# Shaping an antibody Fv against a fish Ig-like domain

The target was an Ig-like domain-containing protein from the Otophysi, a group of bony fishes, and the sequence used may cover just one domain.

Target: MKHLLRNLLSFTAVIICSGEESVEQPVRDVTRSEGTSVTLECTYETSSTQPNLFWYIQRSHDFPKYILRRNKYSAGDNGTEFHERMSSAVQSTSVPLSIQKLSVRDSAVYYCALSS

Starting antibody Fv: VH: DVQLQESGPSLVKPSQTLSLTCSVTGDSISPLMWSWIRKFPGNRLEYMGYVMFGTFKHYNPSLKSRISITRDTSKNQYYLDLNSVTTEDTATYYCANLELGYWGQGTLVTVSA VL: DIVLTQSPATLSVTPGNSVSLSCRASQSVGGFLHWYQQKSHESPRLLIKFAGSRQSGIPSRFSGSGSGTDFTLSINSVETEDFGMYFCQQQYNPNMTFGGGTKLEIK

Computed backbone of the complex, before any changes:
């Protein structure tokens, strides 16, 4: 019976661009089963040579919590919500967040932000 | 490099509103958690609150009837307003980004008649 | 409010010796405990994040340990530039709080 019930993992990417008051809020309801993986996409455009890209997680009835910061030229850092099943690296126009072995606690709204 | 600088009056009369500005250079304030902290005489630190992207903000409950923290991303600034001050609000006020570990130099505000 | 109690209030040490500074929380904060150093006339400087993660540029003689309610900052072979105030801070919830501080001074 448990194997027939699947947890819905809902994801929303919010993109905040440096130097503009623009927020891109694509409505992305991504559904995945526990134990599988997901890659959350974030694309960005900046004139900065050293952008900082951030990921946050907001669970139901909670405030956004810091997952990680990534930069093209340094290791970045990891926040309170980072765990070993997560990975992210800055690419030329994107900074995807990958989460392996999904659990119910990964179900949340995710925010991607740019600071440059 | 990120730099934070507090600005505002160094002397405020009791019952007035203390208004401070944090100017940020070297990074955008838009995506991050921007805080106000104060240090009283005697080296006690008090976290006052934060403002963050969207409408996310939090105020210390001991201050919440008197405090407002706001931001202006077009000016890359954020602000502290503390209403109805008393001499007990005399402190050094810091703006900070706790996520990156950056603090302003601090500004002493004295509340006296 | 989560109360952080730091002890001792003052710690006198001869340079070259090692010390440990204590921070105790009134309830569990998990690993969400940070350590700051503040020297006279300077802003606080983040040393240790999440109980044990030393920040970039912080000398390896600084280390942190603990979880839940009991946390320790250790300084091996104290140097003269290490004297000053040390604060712990919890980020377990949005109502963040600081400890009362430990003054590290020359003996």

The site lay across several strands and nearby loops of the target. It mixed aromatic residues, including Phe54, Tyr56, Phe63, Tyr66 and Tyr111, with charged and polar ones such as Lys65, Arg69, Asp77 and Ser115.

All structures and binding outcomes described here came from computation, and none from experiment. Each candidate was compared with the reference, the best design up to that point. Binder residues are marked HC or LC, for heavy or light chain, and numbered sequentially along each chain.

## Heavy-chain loops and CDR-L3

The first candidate combined HC Asp27 to Tyr, in CDR-H1, with HC Phe53 to Tyr, in CDR-H2, and ranked lower than the starting design. One swap removed a negative charge and the other added a hydroxyl to a nonpolar ring. Neither design could be placed reliably on the target, so contacts offered no explanation.

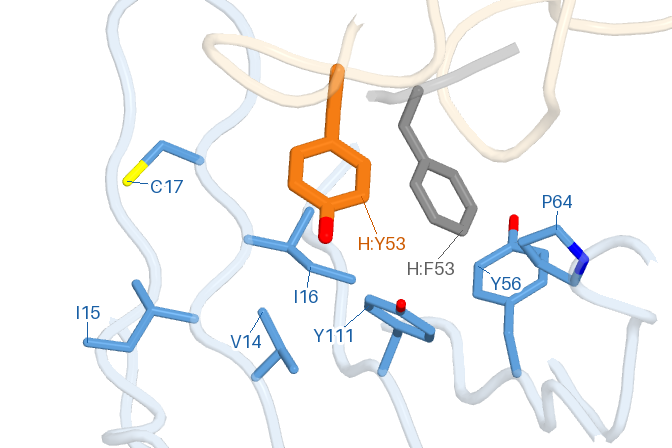
HC Phe53 to Tyr is shown near target Ile16, Tyr56, Pro64 and Tyr111, with the old side chain gray, the new one orange and target residues blue. The close-ups each come from a single predicted structure, whose polar contacts are dashed; the text follows the consensus of the predictions, so the two can differ.

HC Phe53 to Asn, made alone, was predicted to be harmful. The binding geometry remained uncertain, but the result suggested that a small polar amide was a poor substitute for this hydrophobic ring.

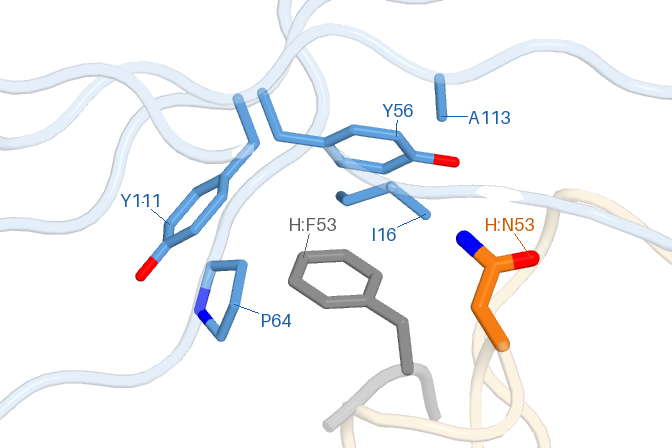
HC Phe53 to Asn is shown with target Ile16, Tyr56, Pro64 and Tyr111.

Pairing HC Leu32 to Tyr with HC Phe53 to Trp left the ranking about the same. The bulkier side chains produced no dependable placement, and the starting design remained the reference.

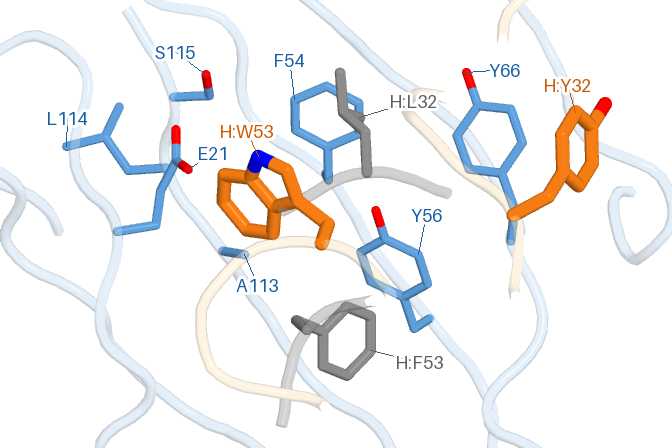
HC Leu32 to Tyr and Phe53 to Trp appear with target Phe54, Tyr56 and Tyr66.

A candidate with HC Glu99 to Tyr, in CDR-H3, and LC Pro94 to Val, in CDR-L3, was predicted to bind more weakly. It gave up both a charge and proline's backbone restraint, and without a trustworthy complex the loss could not be traced to either.

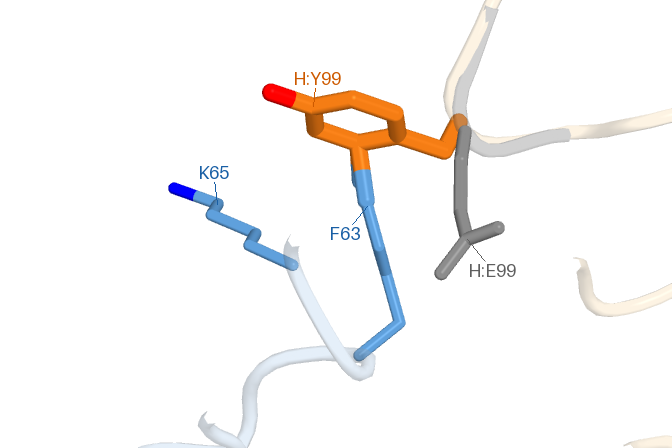
HC Glu99 to Tyr appears with target Phe63 and Lys65, the old binder overlaid on the new pose.

On its own, HC Glu99 to Ile ranked lower. Contacts were again unresolved, though both replacements of this glutamate were consistent with a preference for its carboxylate over a more hydrophobic group.

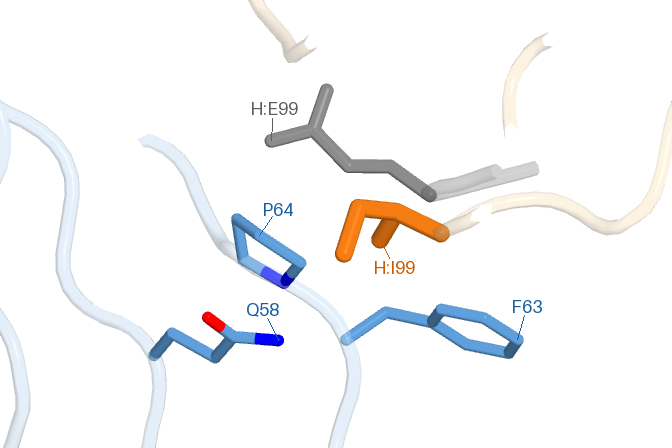
HC Glu99 to Ile appears with target Gln58, Phe63 and Pro64, the old binder overlaid on the new pose.

## CDR-H1, CDR-H2 and the target's strands

HC Pro31 to Ile together with HC Gly54 to Phe ranked higher and became the reference. A credible complex now emerged. HC Ile31 lay against target Phe54, Ala113 and Ser115, while HC Phe54 covered target Val14, Ile16 and Tyr111. Both swaps added hydrophobic bulk opposite largely nonpolar strand residues, which plausibly buried more surface, but their contributions could not be separated.

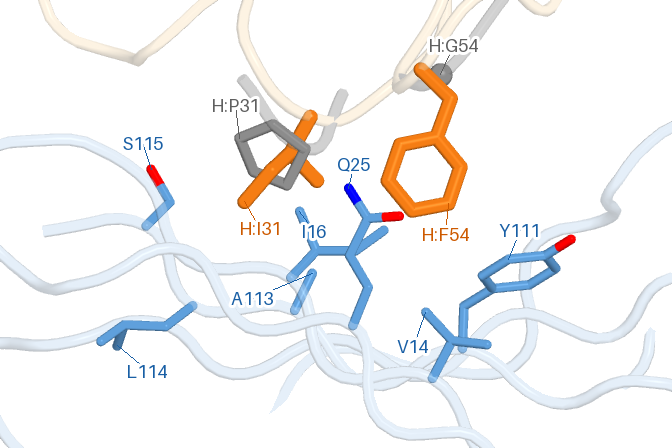
HC Pro31 to Ile and Gly54 to Phe are shown with target Val14, Ile16, Tyr111, Ala113 and Ser115.

Combining HC Leu32 to Gly with HC Met52 to Phe was predicted to be very harmful. In the reference, HC Leu32 rested on target Phe54, and HC Met52 on target Tyr56 and Pro64. The candidate had no reliable placement. Glycine may have left a gap, or the rigid ring may have failed to fit where flexible methionine did.

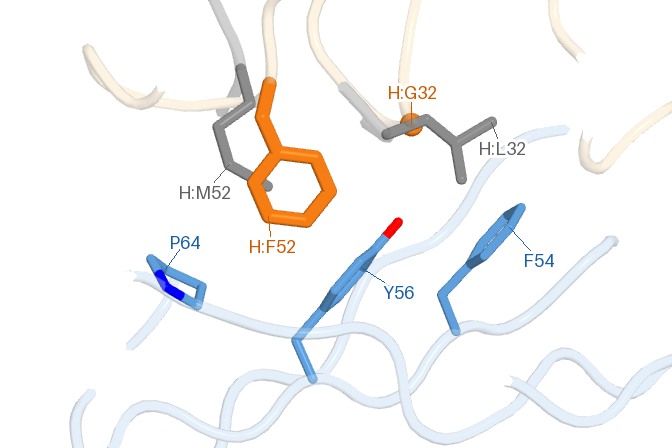
HC Leu32 to Gly and Met52 to Phe are shown with target Phe54, Tyr56 and Pro64.

HC Ser30 to Asn with HC Leu32 to Thr was predicted to be harmless, but brought no clear gain and was not kept. The asparagine grazed target Ser18 and Ser115, where serine had lacked a lasting partner. Threonine preserved leucine's contact with target Phe54, suggesting that a smaller branched side chain could serve there.

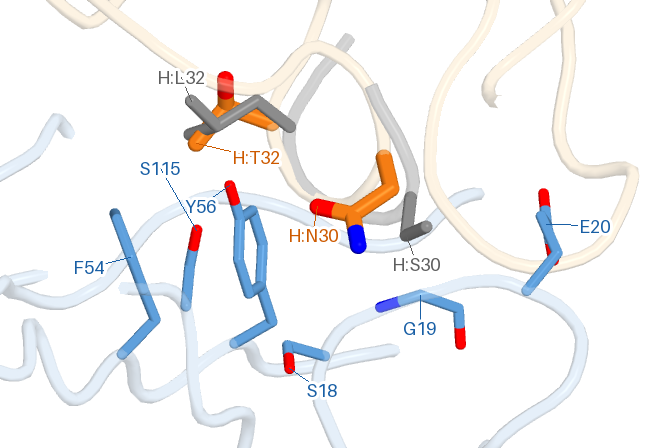
HC Ser30 to Asn and Leu32 to Thr appear with target Ser18, Phe54 and Ser115.

## The light-chain side and target Phe63

Swapping LC Asn93 to Leu and LC Pro94 to Met lowered the ranking. The proline had sat against target Phe63, with the asparagine at the fringe of the same ring. Afterwards the complex became uncertain, perhaps because CDR-L3 depended on a shape that extra hydrophobic surface could not replace.

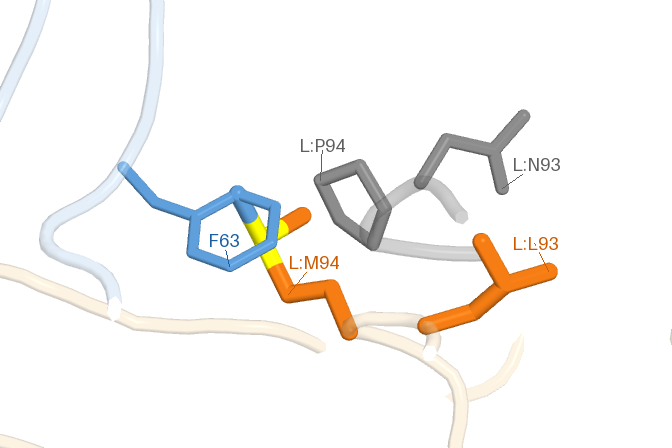
LC Asn93 to Leu and Pro94 to Met are shown with target Phe63.

With LC Gln55 to Ala, in CDR-L2, the Fv was predicted to bind more tightly, and this candidate became the reference. Neither side chain made persistent contact with the target. Elsewhere, HC Ser30 gained a hydrogen bond to target Ser18, and LC Phe32 settled against target Lys65. The benefit therefore seemed indirect, possibly a small adjustment in how the loops sat.

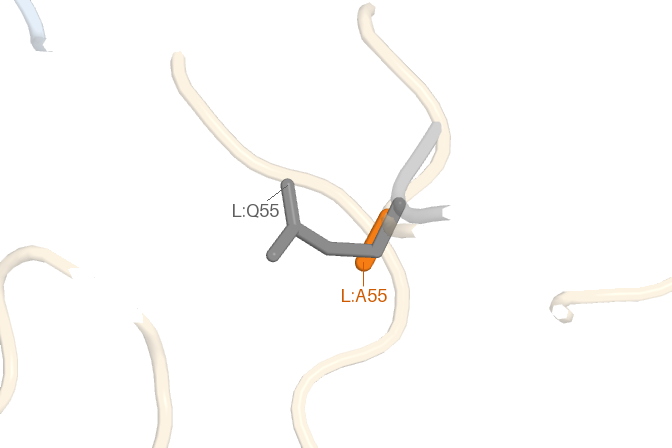
LC Gln55 to Ala is shown with the old binder overlaid on the new pose and no target residue near enough to draw.

The candidate carrying HC Met33 to Ile and LC Gln91 to Met ranked far lower. HC Met33 had pressed against target Phe63, while LC Gln91 had lightly met target Phe63, Lys65 and Thr80. No convincing arrangement survived the swaps. Branching near the backbone at HC position 33, loss of the polar amide at LC position 91, or both could have been responsible.

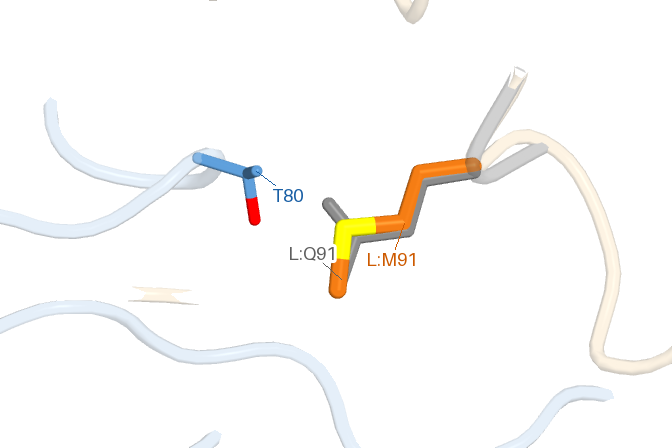
LC Gln91 to Met appears with target Thr80, the candidate overlaid on the earlier design's pose.

## CDR-H1 and CDR-L1

HC Ser28 to Pro was predicted to weaken binding greatly. Serine had formed a hydrogen bond with target Ser115, which proline only brushed, and the contact between LC Phe32 and target Lys65 also disappeared. Proline has neither a hydroxyl nor a backbone NH and restricts the chain, so it may have disturbed the loop as well as removing the bond.

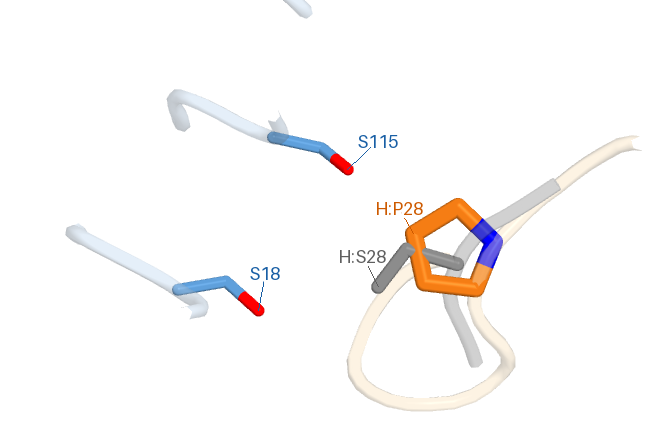
HC Ser28 to Pro is shown with target Ser18 and Ser115.

Together, HC Ile31 to Gly and HC Met33 to Val ranked much lower. Isoleucine's packing against target Phe54 and Ala113 gave way to a backbone hydrogen bond from glycine to target Tyr56. Valine lost methionine's contact with target Phe63 and only skimmed target Tyr66.

The Fv also shifted. HC Phe53 left target Pro64 and Tyr111 for Ala113, and HC Asp27 came close to target Asp77, another negative charge. The new contacts apparently could not offset the lost packing and likely repulsion.

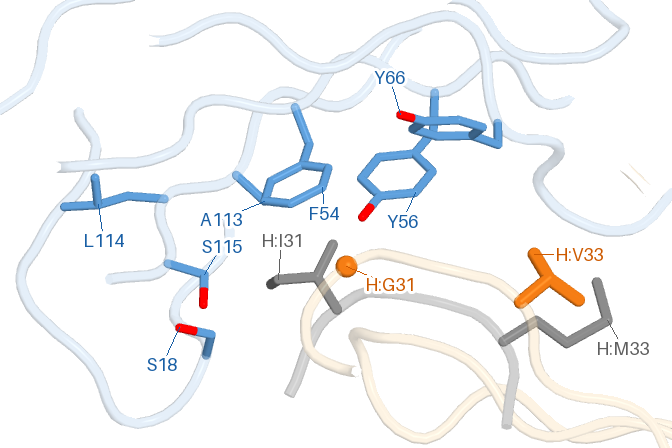
HC Ile31 to Gly and Met33 to Val appear with target Phe54, Tyr56, Tyr66 and Ala113.

LC Phe32 to Gly plus LC Tyr92 to Arg was predicted to be helpful, and both swaps entered the reference. The phenylalanine had lain against target Lys65 and Glu81, whereas glycine had no stable partner. The tyrosine had made a backbone hydrogen bond to target Lys65, whereas arginine made only glancing contact with target Asp62 and Lys65. The bond from HC Ser30 to target Ser18 was lost too.

These thinner contacts did not explain the gain. One possibility was that this charged edge of the site suited a flexible polar side chain better than bulky rings.

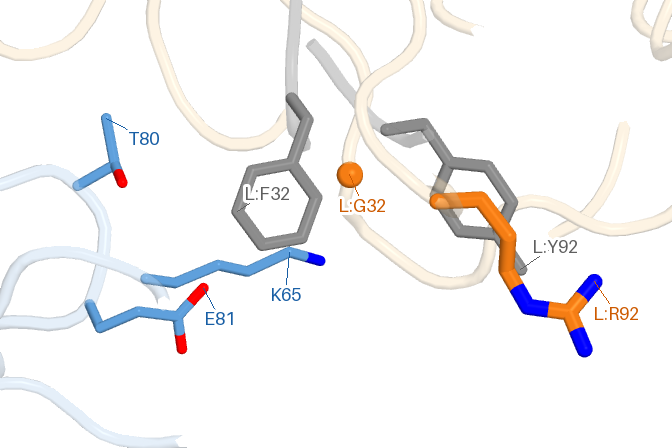
LC Phe32 to Gly and Tyr92 to Arg are shown with target Lys65, Thr80 and Glu81.

## CDR-H2 and CDR-L3 at the target's Phe63 loop

A candidate joining HC Tyr50 to Lys with HC Met52 to Leu ranked far below the reference. Locally it looked reasonable: lysine lay along target Phe63, which tyrosine had scarcely reached, and leucine kept methionine's contacts with target Tyr56 and Pro64 while adding Phe63. However, the Fv moved. HC Asp27 traded its salt bridge with target Arg69 for a hydrogen bond to target Ser115, HC Leu32 left target Tyr66, and HC Phe53 left target Pro64.

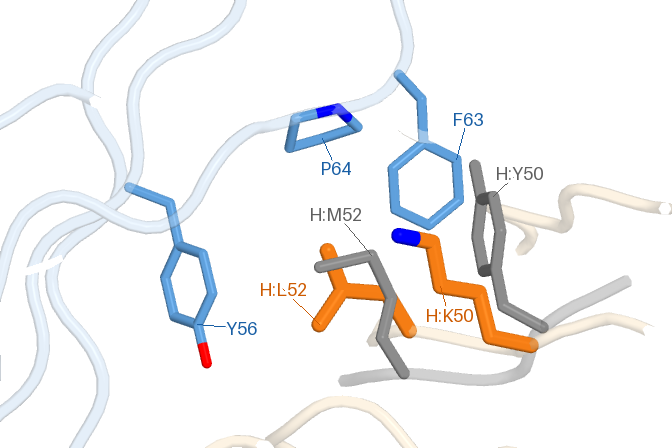
HC Tyr50 to Lys and Met52 to Leu appear with target Tyr56, Phe63 and Pro64.

With HC Tyr50 to Lys alone, the Fv was also predicted to bind much more weakly, so this swap was sufficient for a large drop. Lysine again met target Phe63, and the binder again shifted, losing the same salt bridge and Tyr66 contact. This time HC Leu100 also parted from target Asp77. The tyrosine may have braced the surrounding loops, or a positive charge may have been costly to bury there.

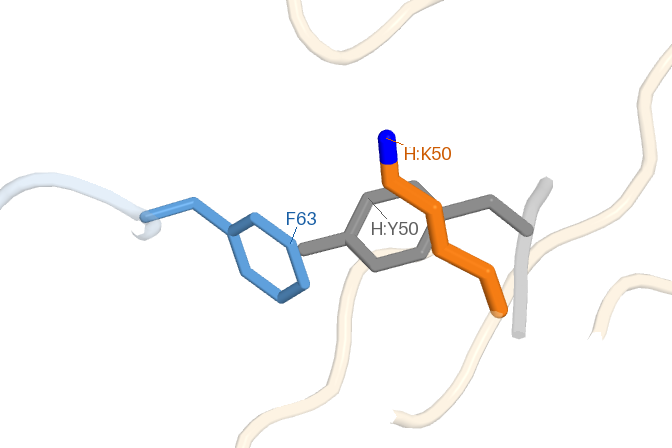
HC Tyr50 to Lys is shown with target Phe63.

LC Pro94 to Thr ranked far lower. Both residues rested on target Phe63, and LC Arg92 even gained a backbone hydrogen bond to target Lys65, so the contacts did not account for the drop. Every candidate that replaced this proline had ranked lower, which suggested that its rigid ring helped shape CDR-L3.

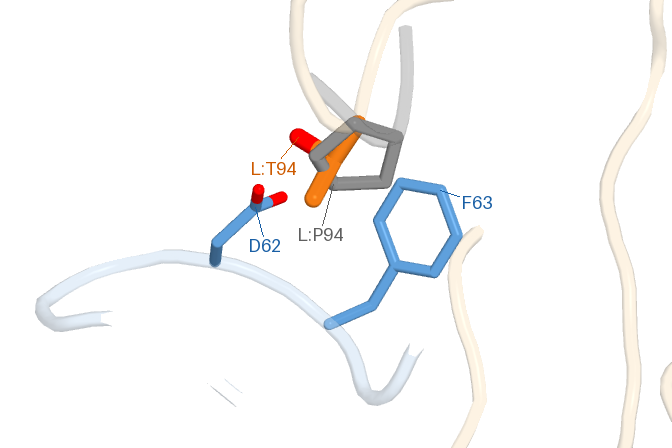
LC Pro94 to Thr is shown with target Asp62 and Phe63.

## The whole interface

The best design carried HC Pro31 to Ile, HC Gly54 to Phe, LC Phe32 to Gly, LC Gln55 to Ala and LC Tyr92 to Arg. It ranked far higher than the start, although confidence in its modelled interface was only moderate.

Final Fv: VH: DVQLQESGPSLVKPSQTLSLTCSVTGDSISILMWSWIRKFPGNRLEYMGYVMFFTFKHYNPSLKSRISITRDTSKNQYYLDLNSVTTEDTATYYCANLELGYWGQGTLVTVSA VL: DIVLTQSPATLSVTPGNSVSLSCRASQSVGGGLHWYQQKSHESPRLLIKFAGSRASGIPSRFSGSGSGTDFTLSINSVETEDFGMYFCQQQRNPNMTFGGGTKLEIK

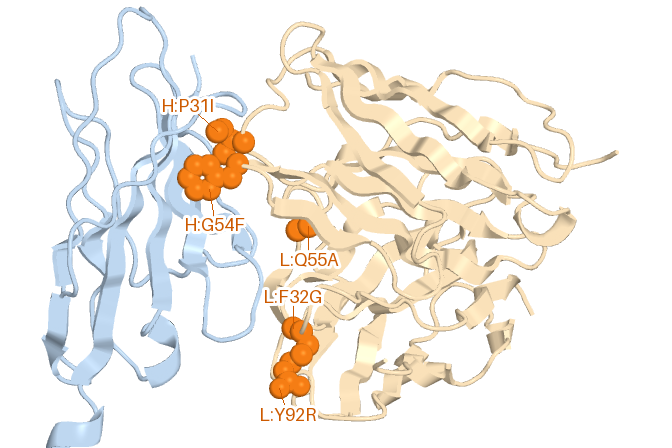
The final complex is shown with the target pale blue, the binder pale orange and the side chains that differ from the start as orange spheres.

The predictions favored a hydrophobic heavy-chain surface over the target's strands. Branched HC Ile31 and Leu32 covered target Phe54, and flexible HC Met52 met target Tyr56 and Pro64. Aromatic HC Phe53, Phe54 and Phe56 gathered around target Tyr111. Nearby, HC Leu100 lay against target Tyr66 and Asp77, and nonpolar LC Pro94 and Met96 held target Phe63.

Polar partners completed the favored interface. HC Asp27 formed a salt bridge with target Arg69, and hydrogen bonds joined HC Ser30 to target Ser115, HC Glu99 to target Tyr56, and the LC Gln91 backbone to target Lys65. The predictions also preferred a small alanine at LC position 55 and, as a pair, LC Gly32 and Arg92.

Single swaps argued against proline at HC position 28, lysine at HC 50, a small polar residue at HC 53, isoleucine at HC 99 and threonine at LC 94. Shrinking HC positions 31 and 33 together was also disfavored, as was pairing HC Gly32 with HC Phe52. Overall, the predictions favored filling nonpolar space while preserving loop shape, and disfavored local contacts gained at the cost of shifting the whole Fv.